Minibinder design against a KSB1 PIN-family toxin

A phenylalanine on a target helix, with acidic residues close by, was the centrepiece of this site. The target was a putative toxin-antitoxin system toxin component of the PIN family, from a candidate division KSB1 bacterium, and the sequence may be one domain of it. Nothing here was measured: all structures and effects were predicted.

Target sequence: MRAVIDTNVFLAALINRSGAPAKLRTRWLNGEFVLATSQPVEFEYADVLLHSPMVQSEDVQILLEEVRDLSLLVPITGALQVCKDPDDNVFLETAITGGANFLVTKNLKHFPKKTHEGVRIVKVSTFLR

Starting binder, 85 residues: MFSYEEAKEKIKEKKEKFDKGQLRLAEFFVRKIEKRIGDPEELYILWAEILEESKDGEEAFNGMLEKGVKKYLPKEYKILVSLKR

Predicted complex (target, then binder):
């Protein structure tokens, strides 16, 4: 089972170690699913997380090393243009191209449909069920 | 070296010639840098120079990563280089 994780989920996991996003990260680190990423998605992780005042850069670097070691890197072309926000398109294209079952996000409204080409857009709580 | 007005014209010209998907990925970096630097004039001049030297959108993408991200977002650049597989 493969999933793409929106940056806001990882940010929440770093902020609150006892919340559902942190539980999702632990399941990922335990090998319960494969994280799919792409170069633009990994850039987005670094850009948002390193500039967040809510998290320590040391904790962000640990997460980014985990992404390097434990993710499936997916080549994307930027052809997908279904979301209003261009940043959301790179996450969705990564999920579709990577054959992901889920795209996990805290911002469901940013995605026009609940399912895109076999990828379900879900909240953290739904994914963890 | 382009003036800012020449840079805008060059960018418009290259958008018509390059593969839209690959160019869109390069513009992803441009947008991220623009959010961080506040004054985009030098950024757009650099972008036009990268586009002028590039054969296609893939070269434009790599050029913006190696020249734009490295220059304006060196922390993010170092992370991305160390994460390459």
């Amino acid at each position: 089972m493969r999933a793409v994780i929106d940056t806001n989920v990882f940010l929440a996991a770093l902020i609150n170690r006892s919340g559902a996003p942190a539980k999702l990260r632990t399941r990922w680190l335990n090998g319960e699913f494969v994280l799919a990423t792409s170069q633009p998605v990994e850039f987005e992780y670094a850009d948002v997380l390193l500039h967040s005042p809510m998290v320590q850069s040391e904790d962000v670097q640990i997460l980014l090393e985990e992404v390097r070691d434990l993710s499936l890197l997916v080549p994307i072309t930027g052809a997908l243009q279904v979301c209003k926000d261009p940043d959301d398109n790179v996450f969705l294209e990564t999920a579709i191209t990577g054959g992901a079952n889920f795209l996990v996000t805290k911002n469901l409204k940013h995605f026009p449909k609940k399912t895109h080409e076999g990828v379900r857009i879900v909240k953290v709580s739904t994914f963890l069920r | 070296m382009f003036s800012y007005e020449e840079a805008k014209e060059k960018i418009k010209e290259k958008k018509e010639k390059f593969d839209k998907g690959q160019l869109r990925l390069a513009e992803f970096f441009v947008r991220k840098i623009e959010k961080r630097i506040g004054d985009p004039e030098e950024l757009y001049i650099l972008w036009a120079e990268i586009l002028e030297e590039s054969k296609d959108g893939e070269e434009a993408f790599n050029g913006m990563l190696e020249k734009g991200v490295k220059k304006y977002l060196p922390k993010e650049y170092k992370i991305l280089v160390s994460l390459k597989r």

In the starting model, the binder surrounded that phenylalanine, target F43, with F28, F29 and K32 from helix 2, V69 from helix 4, L73 from a loop and L80 from helix 5. Each variant was built on the current lead, initially the starting binder, and compared with it. Edited residues always belong to the binder, and the residues they touch belong to the target.

The first variant was F28Y+R36L+E76H. F28 had packed against target P40, F43, D87 and V90. R36 had formed a salt bridge with D47, and both R36 and E76 had hydrogen-bonded to H51. Applied to this binder, the edits yielded a looser predicted binder. No reliable pose emerged, so the added hydroxyl could not be separated from the loss of the original polar side chains.

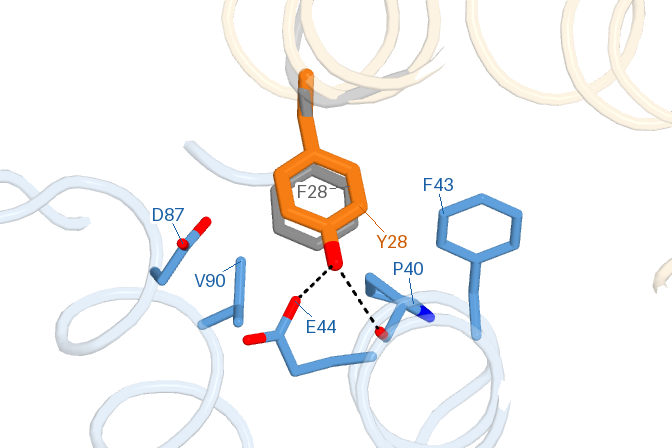
F28Y, with the old side chain in gray, the new one in orange and target P40, F43, D87 and V90 in blue. Here and below, any dashes link polar atoms that lie close in one sampled model; the description keeps to bonds found in a majority of the models.

R24Q+L25K+K32E altered helix 2. R24 had rested on target Q81, L25 on P40 and I76 to G78, and K32 on F43, with salt bridges to E44 and D87. Predicted affinity went down sharply, and the model could not place the binder with confidence. Putting an acid between target acids and a charge in place of a packed leucine were both plausible causes.

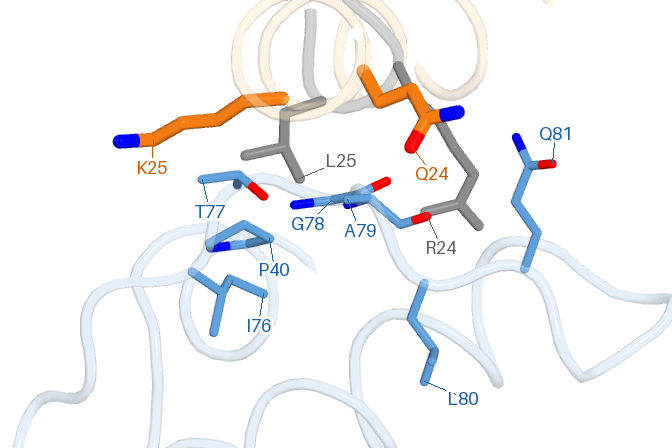
R24Q+L25K beside target P40, I76, T77, G78 and Q81.

F28H changed only the ring that lay among target P40, F43, D87 and V90. For predicted binding, it was detrimental. Histidine kept F43 and hydrogen-bonded to D87 but lost P40 and V90, suggesting that a polar bond was a poor trade for nonpolar packing in this pocket.

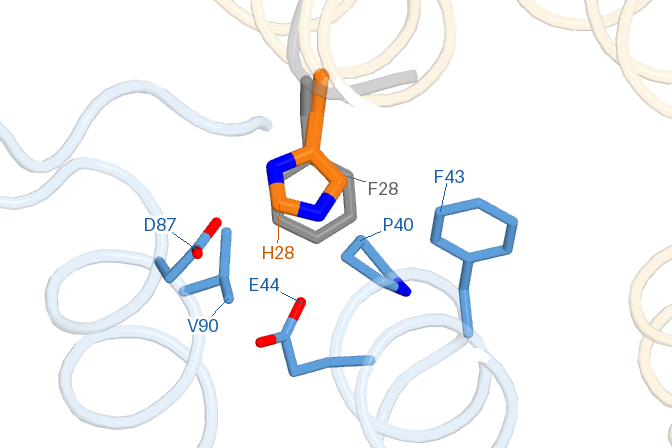
F28H among target P40, F43, D87 and V90.

In F29L+F61Y+I79L, the original residues had touched target F43, Q39 and L64, respectively. This variant was a far better predicted binder and became the current lead. L29 kept the F43 contact, Y61 only grazed Q39, and L79 reached L50 and Q61 as well as L64. Leucine branches farther from the backbone than isoleucine and may have filled that patch better, though no edit was tested alone.

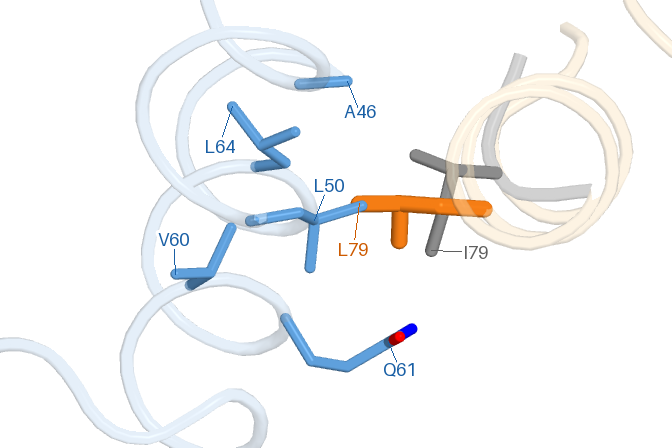
I79L near target L50, Q61 and L64.

L25N+E76Y+R85G came next. L25 had packed on target P40, T77 and G78, and E76 on A46, D47 and L50. R85 had formed a salt bridge with E42 and hydrogen bonds to S71 and the backbone of V67 and R68. Modelled binding went down steeply, with no dependable pose. Glycine could not replace the arginine's network, but the other edits may also have contributed.

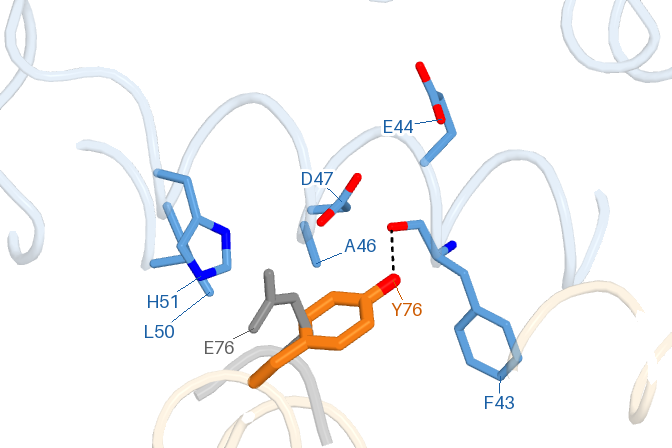
E76Y near target A46, D47, L50 and H51.

L25I+K32M+L80K replaced the leucine by target T77, the lysine bridging E44, D47 and D87, and the leucine lying on E42, F43 and A46. The variant's predicted engagement with the target faded greatly, and its placement was uncertain. Removing a charge from the acidic cluster while adding one to a largely nonpolar contact may have mismatched both spots.

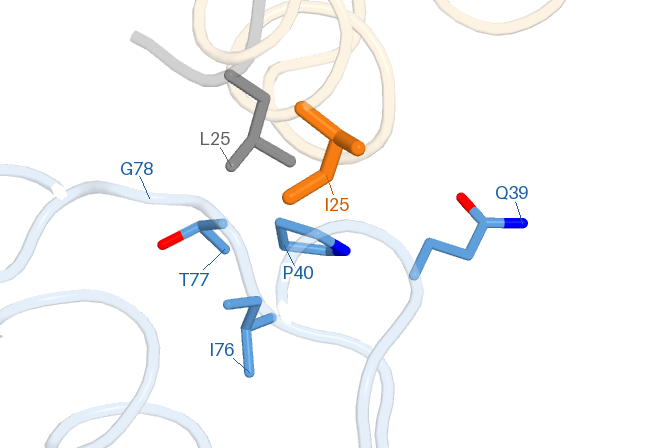
L25I beside target P40, I76, T77 and G78.

L65F enlarged a helix 4 residue that had made no consistent target contact. It yielded a tighter predicted binder and was carried forward. The new ring only brushed target F43, while binder L25 lost its contacts with P40 and G78. The contacts did not explain the gain; better packing within the binder was one possibility.

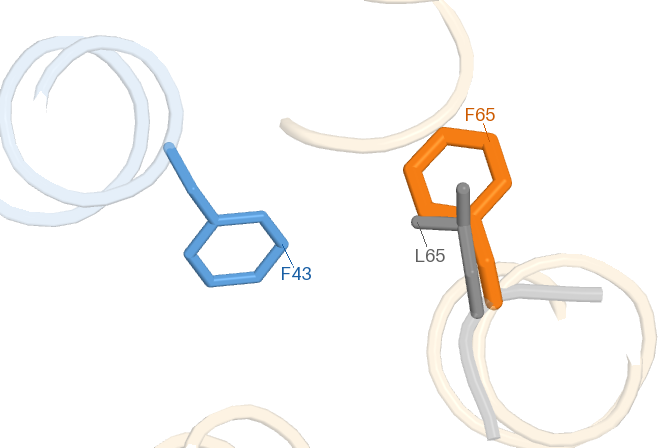
L65F near target F43.

In L29F+E58D+L79I, L29 had touched target F43, E58 had made no lasting contact, and L79 had covered A46, L50, Q61 and L64. Predicted affinity fell a long way. F29 still met F43 and D58 stayed out of contact, but I79 lost A46 and Q61. This supported the value of at least one of the two leucines, although E58D could not be excluded.

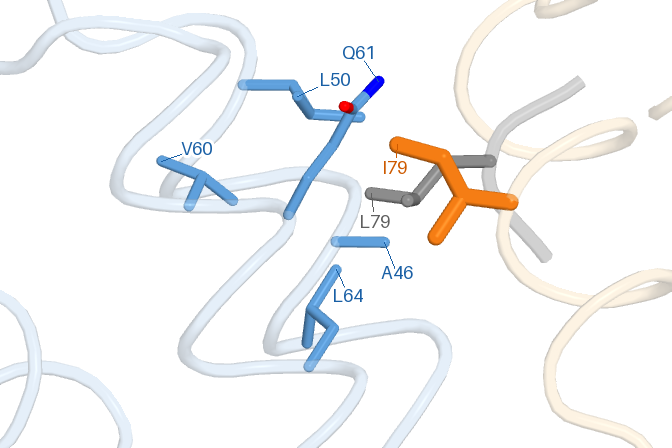
L79I near target A46, L50, Q61 and L64.

L25A trimmed a side chain whose only steady partner in the current lead was target T77. The edit was strongly detrimental to computed binding. Alanine made a backbone-to-backbone hydrogen bond with T77, and binder R24 lost contact with A79. Leucine's bulk probably mattered more than that lone contact implied, since in earlier models it also filled the space by P40 and I76.

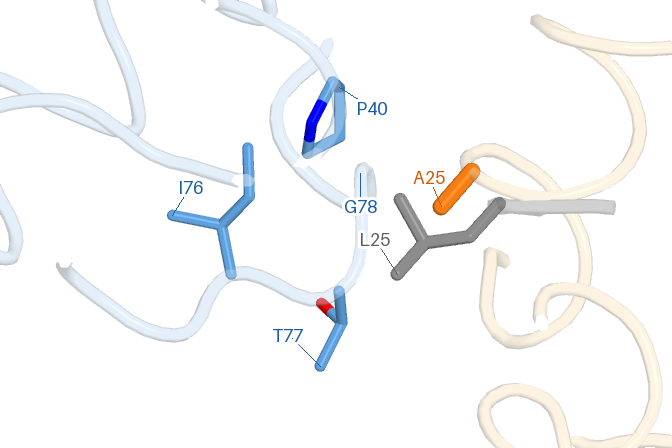
L25A beside target P40, I76, T77 and G78.

R36H replaced the arginine that paired with target D47 and hydrogen-bonded to H51. The variant was about as good a predicted binder as the current lead and was not kept. Histidine packed on both residues and hydrogen-bonded to D47, so a full salt bridge appeared dispensable here.

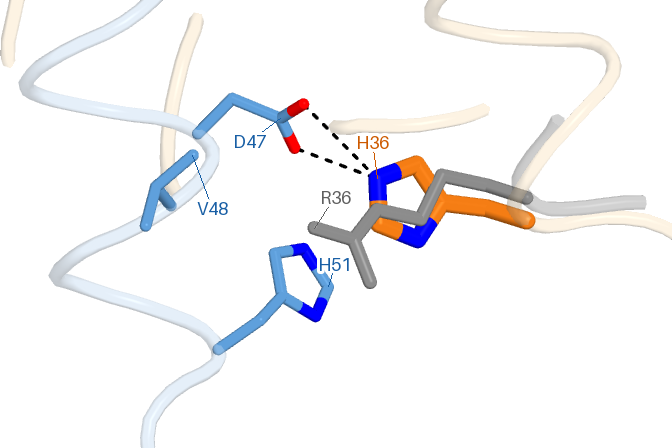
R36H beside target D47 and H51.

L25F+K32Q+F65M changed the leucine on target T77, the lysine among E44, D47 and D87, and the ring at the edge of F43. Predicted binding dropped heavily. F25 reached P40, I76 and T77, and M65 packed on F43. Q32 kept F43 and hydrogen-bonded to D87, but the salt bridges were gone. Lost charge pairing may have outweighed the added packing, though the edits were not separated.

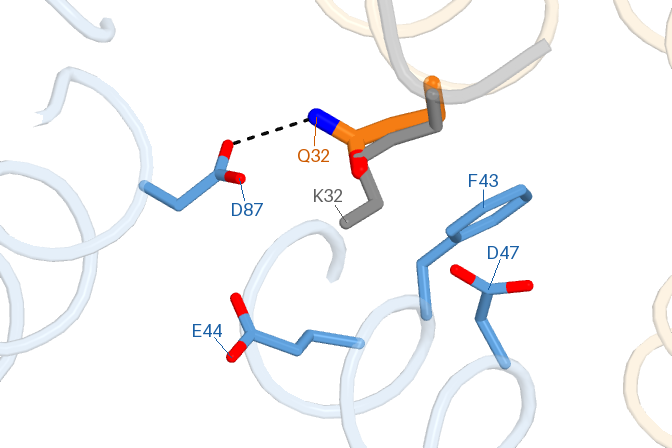
K32Q among target F43, E44, D47 and D87.

In F28L+L29F+L79E, F28 had packed on target P40, F43 and V90, L29 on F43, and L79 on A46, L50, Q61 and L64. Engagement with the target was predicted to weaken. L28 only skimmed P86, D87 and V90, while F29 retained F43. E79 hydrogen-bonded to Q61 and kept L64 but gave up A46 and L50. Thinner nonpolar coverage in both places was a likely reason.

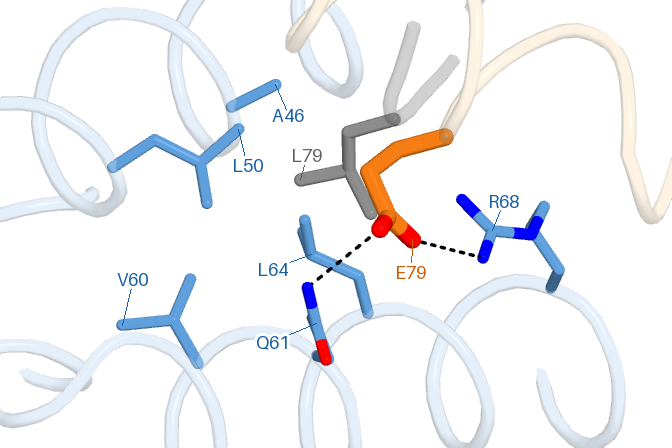
L79E near target A46, L50, Q61 and L64.

L83K put a charge where leucine had lain against target L64, E65 and R68. It yielded a binder predicted to be roughly equivalent to the current lead, which stayed in place. Lysine made no stable target contact, suggesting that the leucine's packing at this edge contributed little.

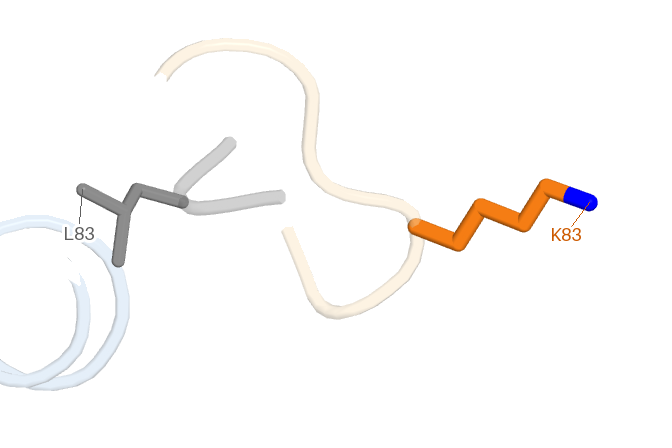
L83K, with the old binder laid onto the new pose and no target residue close enough to be drawn.

F65P replaced the helix 4 ring that lightly touched target F43. Predicted affinity declined sharply. Proline had no steady target contact, and binder F28 also came off F43. Proline lacks the backbone NH that a helix uses for hydrogen bonding, so distortion of the helix, along with lost bulk, may have unsettled the neighbouring packing.

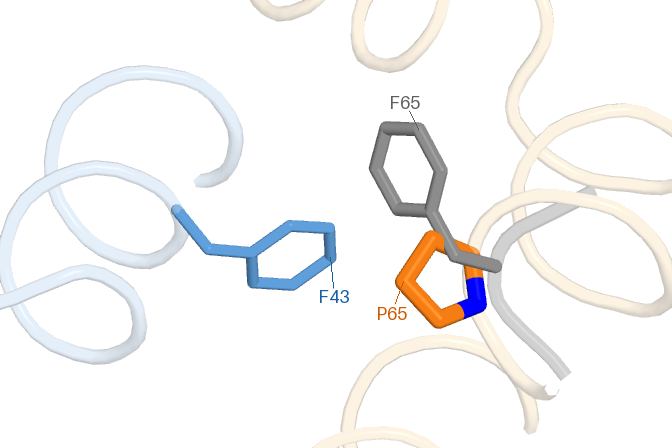
F65P near target F43.

L25A+L73Q+R85V changed the binder's leucines on target T77 and F43, and the arginine linked to E42, R68 and S71. For modelled binding, the combination was detrimental. A25 again made a backbone bond to T77, Q73 hydrogen-bonded to D47, and V85 had no regular partner. L25A had already done harm alone, so this variant established no separate cost for losing the arginine.

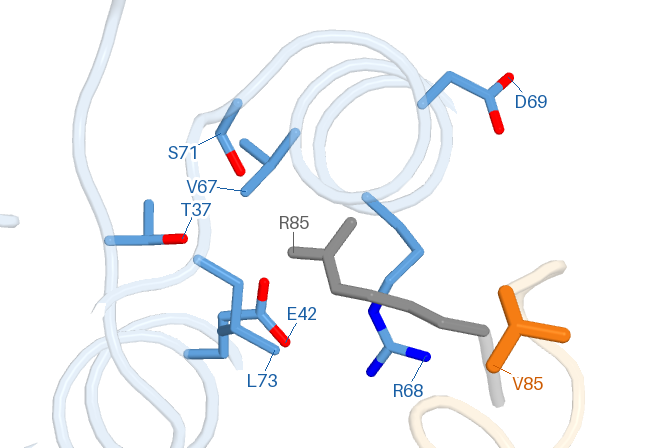
R85V near target E42, R68, S71 and L73.

In A26G+F28M+E76V, A26 had made no steady contact and F28 had packed on target P40, F43 and V90. E76 had touched A46 and hydrogen-bonded to H51, with its negative charge close to D47. The variant was a better predicted binder and became the current lead. G26 remained out of contact, M28 settled on P86, D87 and V90, and V76 packed on F43, A46 and D47. Swapping charge repulsion for nonpolar packing may have helped, as may methionine's flexibility, but neither was isolated.

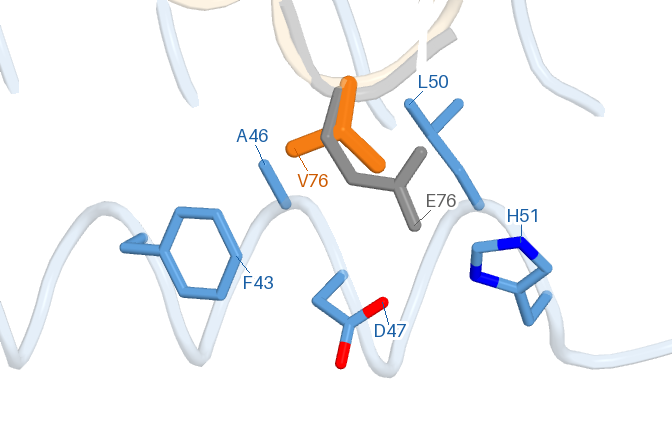
E76V near target F43, A46, D47 and H51.

V76K put a positive charge in place of the valine on target F43, A46 and D47. Computed binding went down by a large margin. Lysine did form a salt bridge with D47, but it lost A46, and binder L79 came away from L50 and L64. The long, charged side chain seemed to disrupt packing that was worth more than the new ion pair.

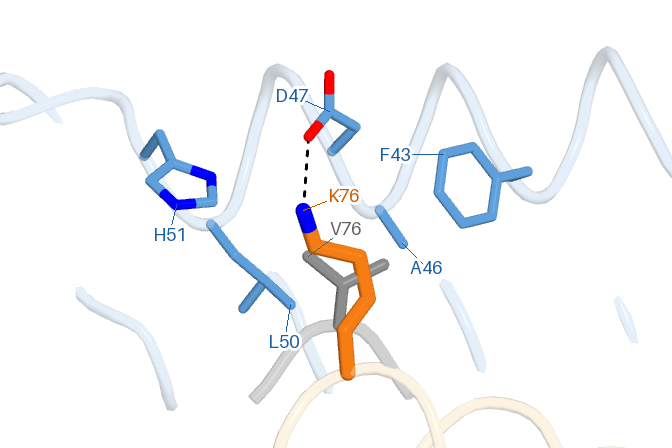
V76K near target F43, A46 and D47.

K75P altered a helix 5 residue that had only glancing contact with target L50. Predicted engagement remained about steady, and the edit was not adopted. Proline brushed L50 just as lightly. Its position near the start of the helix, where proline is more easily accommodated, may explain the tolerance.

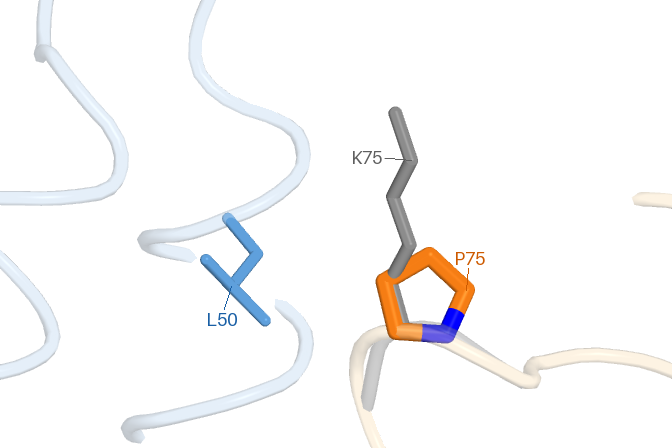
K75P near target L50.

The best design overall was the lead produced by A26G+F28M+E76V, which also carried F29L+F61Y+I79L and L65F. It was predicted to bind far better than the starting binder, with a confidently modelled interface.

Final binder: MFSYEEAKEKIKEKKEKFDKGQLRLGEMLVRKIEKRIGDPEELYILWAEILEESKDGEEAYNGMFEKGVKKYLPKVYKLLVSLKR

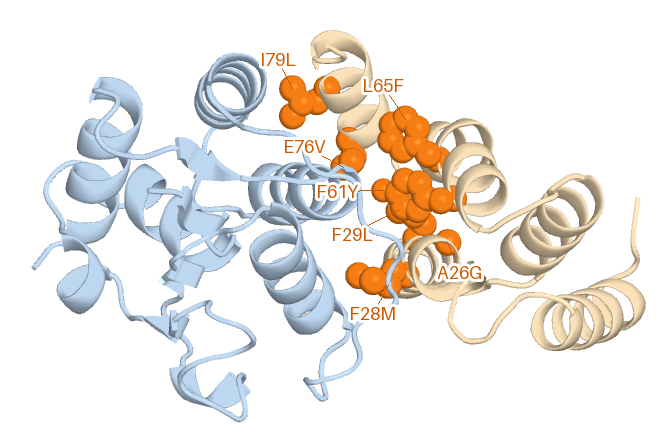
The whole final complex, with the target in pale blue, the binder in pale orange and side chains that differ from the start as orange spheres.

The predictions favored nonpolar packing around target F43, supplied by binder L29, V69, V76 and L80, with phenylalanine at binder position 65 in support. On either side, they favored leucine at binder position 25, against target P40 and I76 to G78, and leucine at 79, against L50, Q61 and L64. Binder position 28 suited methionine or phenylalanine near target V90. The evidence for L29, M28, V76 and L79 over the starting residues came from combined edits.

Charged binder residues in the best model paired with target acids: K32 with E44 and D87, R36 with D47, and R85 with E42. Keeping K32 and R85 looked prudent, although neither was edited alone, while positions 36, 75 and 83 each tolerated a substitution. The predictions argued against alanine at binder position 25, histidine at 28, proline at 65 and lysine at 76. At 28 and 76, a new hydrogen bond or salt bridge did not appear to repay the nonpolar packing it displaced.